# A nanobody against bacteriophage lambda head decoration protein D

How does a binder cover a nonpolar surface while also satisfying the charges beside it? That is the problem posed by this site on bacteriophage lambda head decoration protein D, from Comamonadaceae. Its strands offer valines, leucines and an arginine, while its loops carry glycines, alanines and aspartates. All structures and binding changes described here are computational predictions rather than experimental observations.

Target sequence: MSTWRIGPEVAFAQLEATIARADAGSGRARVRLHTTARPTTIAGAAGGTPQAEIVLAKPCASIVNGALVWHAEDAGGALVMVAGVPRWGVWIGASGIVVSEGSVTDADHVGDFRVVGGTTPEGDDSPLLLAGGLVVLAASALT

Starting nanobody: DVQLQASGGGSVQAGGSLRLSCVASQNIERFLFMGWYRQVPGSQRERVALIAGTITIYAGSVEGRFTISRDNAKNSIYLQMNNLKPEDSAVYYCRAESARPYWGQGTQVTVSS

Backbone model:
């Protein structure tokens, strides 16, 4: 198992490069939310019917004080297509590549993707989203 | 460097109403969300209401009684609190989040029976 640690200037540069790669192509980057079990491989993260798809602008995100601030194309929120509690999310680049996948929580918890759009059930840290409702993506600390 | 100033707290009898205000030092359209939290001494700060884009969310204990609203021209959010109960007594804090959370100073709400 690797024990490398990355210096902050290099981590920042890597994140800038990640954003640039995510924006490469004619399409738009997006974050998809899923209610299913989290995939065991990054290759599996591209499949399945998403609960919601948050389409991003270009640039798809900015780095502010070490956090990713997402730039949703529709700041009012993205449509929730499938009811349920999101269990994982995936950042898909403009060209269709998988950039990263991670956990999902509400904005009061520290998931990889943090969302606002519903009420978190007792004993959970991710909100129940309703079909036909809207969801907004809060800042992420991806490094 | 975002400053939030909450006001409008006070004492009221059960069944009464109060309106809290929170004024931001920056254009509030820049925040991903804003909201109100409350805290009773000895307890964790709890979410009361959030506003994000076109979405409003309420704690179950206040739904139907409290209304969060936003006035972009005044860089403010509000919490209209109706039919207040002694259980609503707490210090109320406003929150705004962009890259990180910003918190206002609390405003005390006291509801007597």

Residues are numbered sequentially along each chain, not by an antibody scheme. Every swap is in the binder, and each mutant is made from and compared with the template, the best design so far.

At the start, binder F33, A52, I55 and I57 cover the area around target V116 and V136. Binder Y37, R47 and R95 converge on target D108, and binder E97 pairs with target R114.

## The CDR loops and the patch around target V64

Q: Binder L32 in CDR1 rests against target V69, A138 and A139, and binder A99 in CDR3 against target V64. How does a mutant with L32I and A99I fare?

A: It ranks far worse, and the template stays. No reliable binding arrangement is predicted. Branched side chains may crowd this patch, but neither swap can be blamed separately.

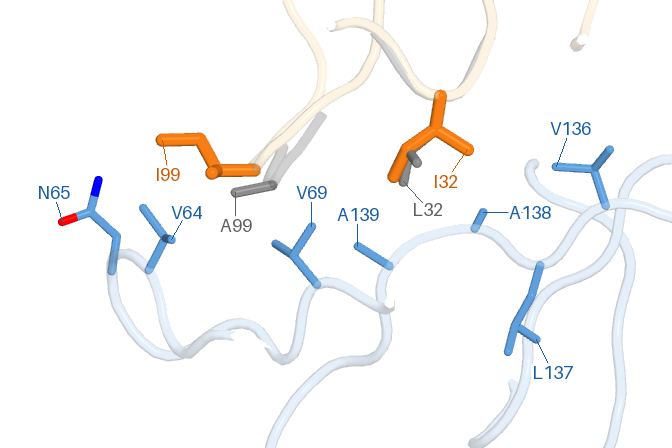
L32I and A99I near target V64, V69, A138 and A139, with old side chains gray, new ones orange and target residues blue. These views use one predicted model apiece and draw its polar contacts as dashes; only those that persist from model to model count as bonds in the text.

Q: Binder T54 in CDR2 hydrogen-bonds to the backbone of target G76, and binder E97 forms a salt bridge with target R114. What do T54V and E97K do together?

A: The pair ranks far worse and is dropped, with no dependable placement on the target. Valine lacks threonine's hydroxyl, and lysine would bring a positive charge toward target R114. Either could be responsible.

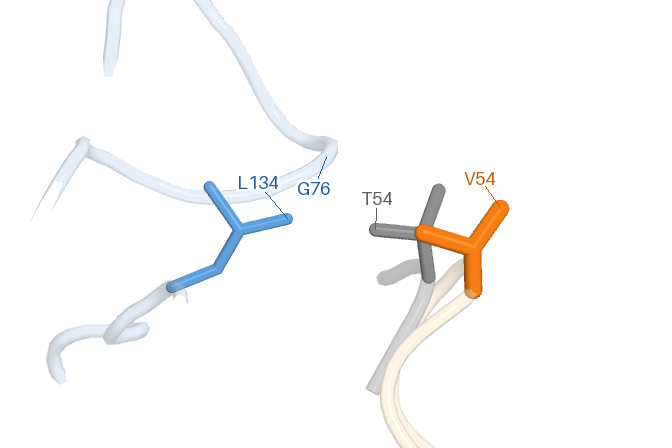
T54V laid onto the earlier design's pose, beside target G76 and L134.

Q: Binder S98 in CDR3 only grazes target V69 and A139. What follows from S98Y?

A: This mutant ranks better and becomes the template. The tyrosine lies against target V64 and V69, probably covering nonpolar surface that serine is too small to reach.

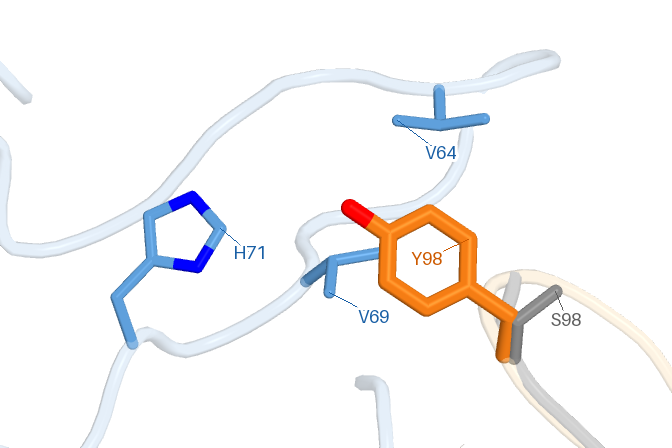
S98Y with target V64, V69 and H71.

Q: Binder F33 in CDR1 contacts target A107, V116 and A138, while binder Y98 covers target V64 and V69. What happens with F33Y and Y98R?

A: The result ranks far worse, so both old residues stay. The modelled complex is too uncertain to read. A hydroxyl and a charge may each be costly in nonpolar surroundings, but their effects cannot be separated here.

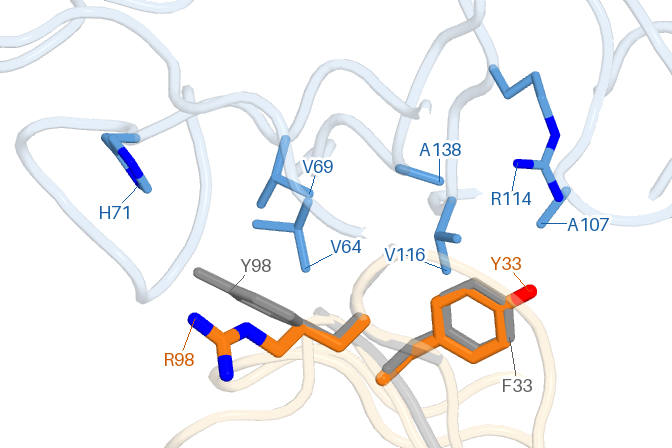
F33Y and Y98R with target V64, V69, A107, V116 and A138.

Q: With binder Y98 lying across target V64 and V69, what does the single swap Y98I do?

A: It ranks far worse, and tyrosine is kept. Isoleucine only skims target V64, V69 and A139. Being hydrophobic is apparently not enough, and the ring's reach and flat shape probably matter.

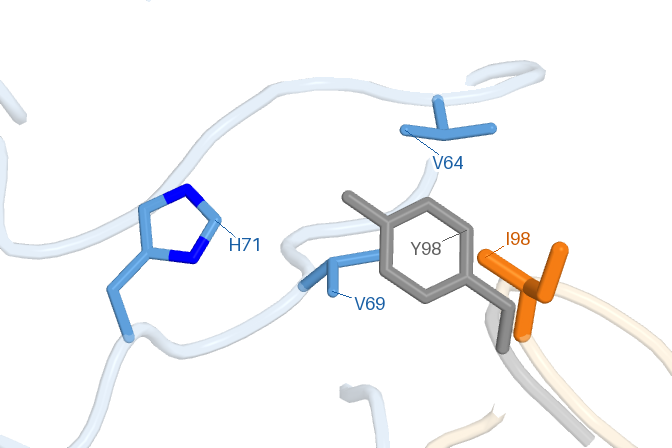
Y98I with target V64, V69 and H71.

## CDR2, CDR1 and the surface from target G76 to V116

Q: Binder Y58 in CDR2 makes only glancing contact with target T119. How does Y58N compare?

A: The two rank about the same, and the template keeps tyrosine. Asparagine also just brushes target T119, suggesting that this position contributes little to the interface.

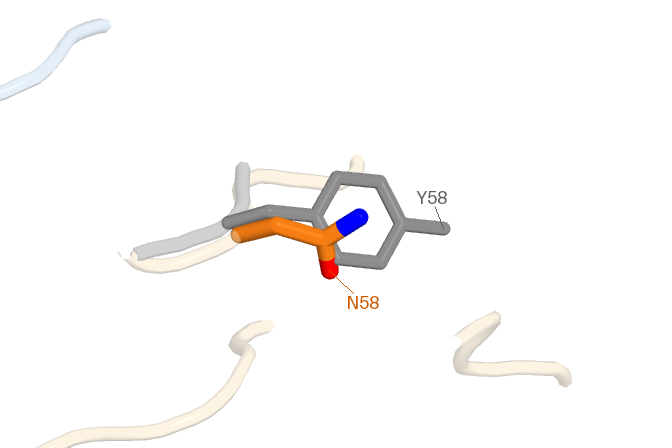
Y58N, with no target residue close enough to be drawn.

Q: Binder T54 hydrogen-bonds to target G76 through both its backbone and its side chain. What is the effect of T54R?

A: Arginine ranks better and enters the template. It keeps the backbone hydrogen bond, lies against target G76 and L134, and forms a salt bridge with target D74. The longer side chain, the charge or both may help.

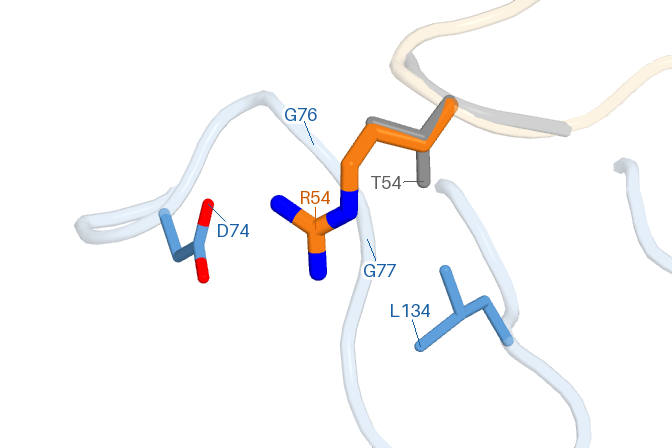
T54R with target D74, G76, G77 and L134.

Q: Binder L50 in CDR2 sits against target V116. Where does L50F rank?

A: It ranks worse, so leucine stays. Phenylalanine gives up target V116 and hardly reaches target D108, and binder I57 loses its own contact with target V116. The ring seems to fit poorly and disturb neighbouring packing.

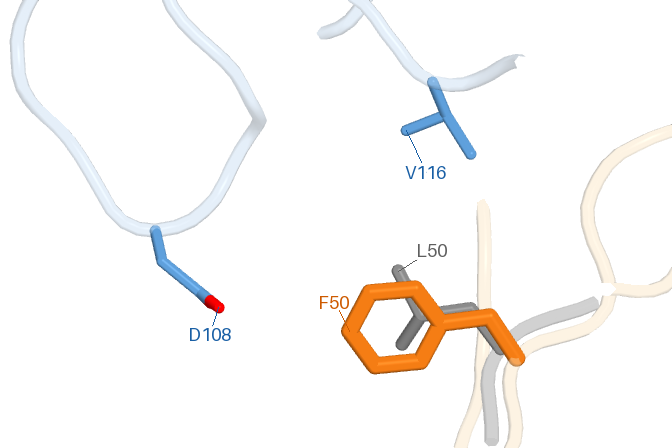
L50F with target D108 and V116.

Q: Binder R54 pairs with target D74, bonds to the backbone of target G76 and leans on target G76 and L134. What does R54S change?

A: The mutant ranks worse and is set aside. Serine keeps the backbone bond and packing at target G76 but loses target D74 and L134, which suggests that the side chain matters too.

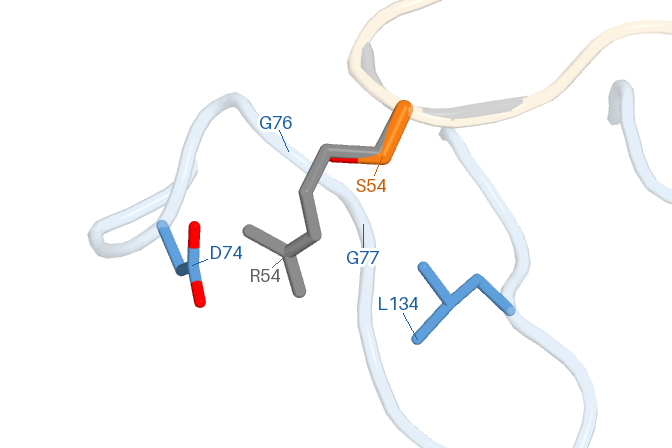
R54S with target D74, G76, G77 and L134.

Q: The ring of binder F33 meets target A107, V116 and A138. How does F33W fare?

A: Tryptophan ranks worse, and phenylalanine remains. The larger ring holds target A107 and V116 but loses A138. Binder L32 gains contact with target V69, while binder R95 loses a hydrogen bond to the backbone of target A107. The added bulk probably shifts its neighbours.

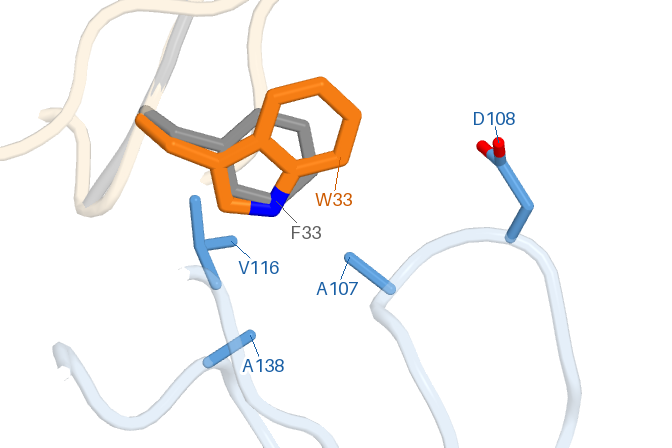
F33W with target A107, D108, V116 and A138.

Q: Binder R54 still engages target D74, G76 and L134. What comes of R54H?

A: It ranks about level with the template, which retains arginine. Histidine keeps the backbone bond and packing at target G76 without reaching target D74 or L134, so the salt bridge appears dispensable. Serine makes the same contacts yet ranks worse. Size may matter, but the contacts do not explain the difference.

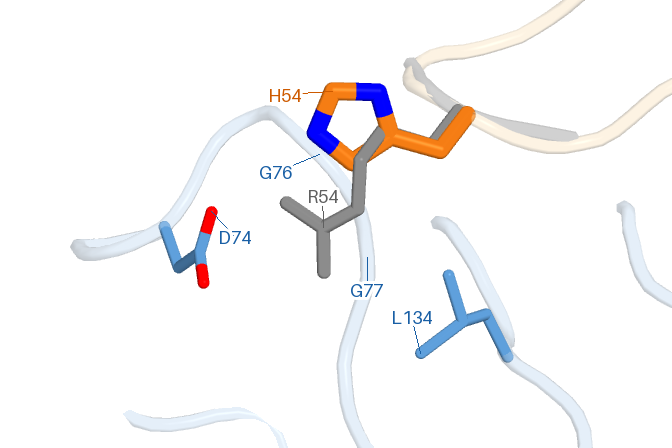
R54H with target D74, G76, G77 and L134.

Q: Binder I55 in CDR2 nestles among target G117, L134, V135 and V136. What does I55R do?

A: This swap ranks worse and is not kept. Arginine hydrogen-bonds to the backbone of target G117, but the packing disappears. A polar bond seems a poor trade for covering this hydrophobic strand.

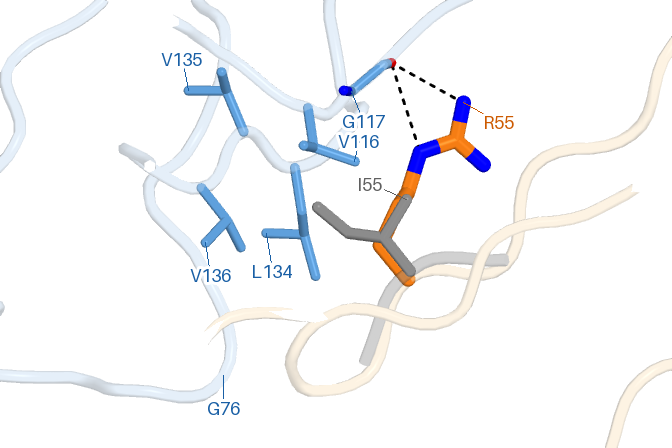
I55R with target G117, L134, V135 and V136.

## Around target V136, A138 and N65

Q: In the template, binder L32 touches target A138 and A139, and binder A52 in CDR2 touches target V116 and V136. How do L32I and A52T fare together?

A: The pair ranks better, and both swaps join the template. Isoleucine rests on target A138, while threonine only grazes target V116. Binder F33 loses target A138, binder L50 loses target V116, and binder R54 loses its backbone bond to target G76. These thinner contacts do not explain the gain, and neither swap can take sole credit.

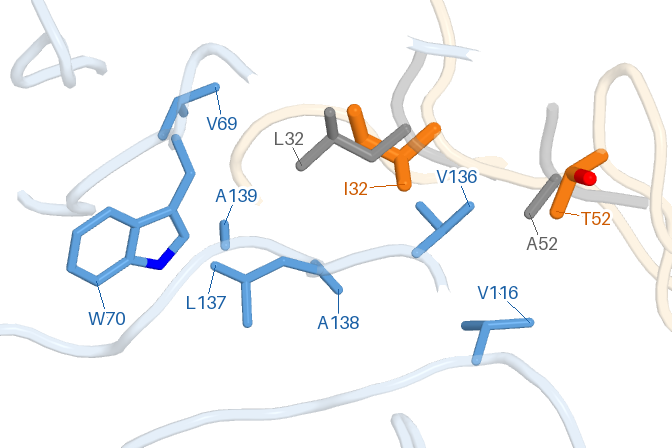
L32I and A52T with target V69, V116, V136, A138 and A139.

Q: Binder A99 lies against target V64. What is the effect of A99S?

A: The ranking is essentially unchanged, and alanine stays. Serine keeps the contact with target V64 and adds a hydrogen bond to target N65, which may merely replace bonds to water.

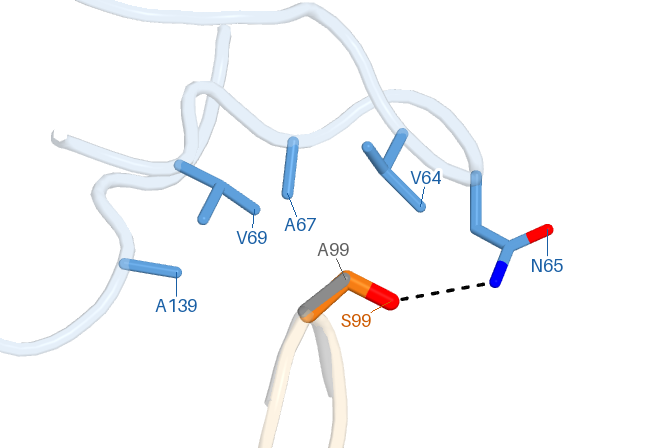
A99S with target V64, N65, A67 and V69.

Q: Binder I32 rests on target A138. How does I32V compare?

A: Valine ranks about the same, so the template keeps isoleucine. The shorter side chain still reaches target A138, suggesting that the extra carbon adds little.

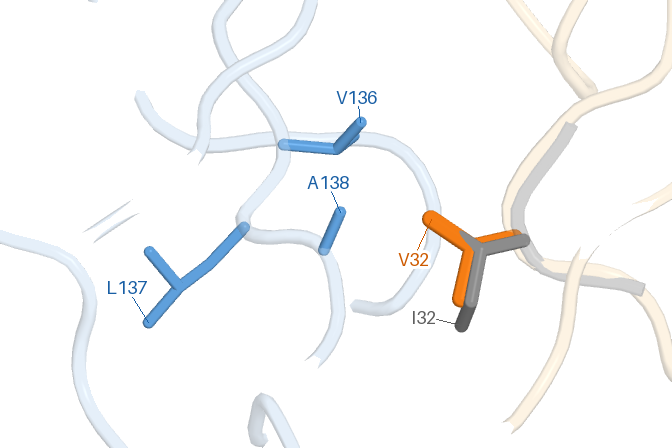
I32V with target V136, L137 and A138.

## The whole interface

The best design carries L32I, A52T, T54R and S98Y. It ranks far better than the starting nanobody, and its interface is predicted with confidence.

Final nanobody: DVQLQASGGGSVQAGGSLRLSCVASQNIERFIFMGWYRQVPGSQRERVALITGRITIYAGSVEGRFTISRDNAKNSIYLQMNNLKPEDSAVYYCRAEYARPYWGQGTQVTVSS

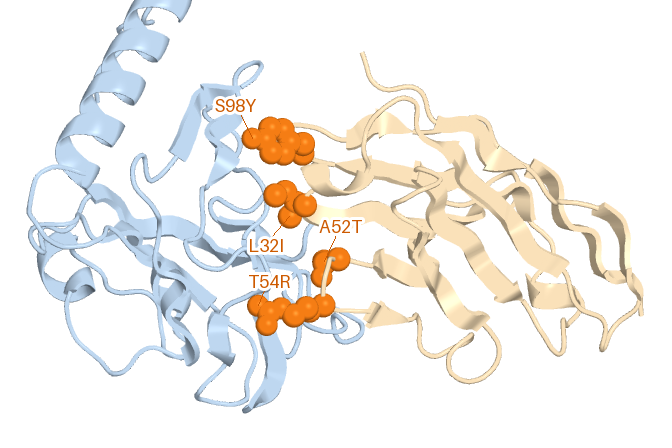
The final complex, with the target pale blue, the binder pale orange and side chains that differ from the start as orange spheres.

The predictions favor closely fitted nonpolar side chains at the centre: binder F33 on target A107 and V116, binder I55 along target L134 to V136, and binder I57 on target V116 to G118. Beside them, binder Y37, R47 and R95 engage target D108, and binder E97 pairs with target R114, although no single swap tests these polar contacts.

The favored additions are a tyrosine ring at binder position 98, over target V64 and V69, and a sizeable polar residue, arginine or histidine, at position 54. In the final design that arginine lies on target G76 and L134 without its salt bridge. Isoleucine or valine suits binder position 32 alongside T52, alanine or serine suits 99, and 58 accepts tyrosine or asparagine.

The predictions disfavor bulkier aromatic side chains at binder positions 33 and 50, serine at 54, arginine at 55 and isoleucine at 98. A99I, T54V, E97K, F33Y and Y98R also call for caution, though each is seen only as half of a pair that ranks far worse.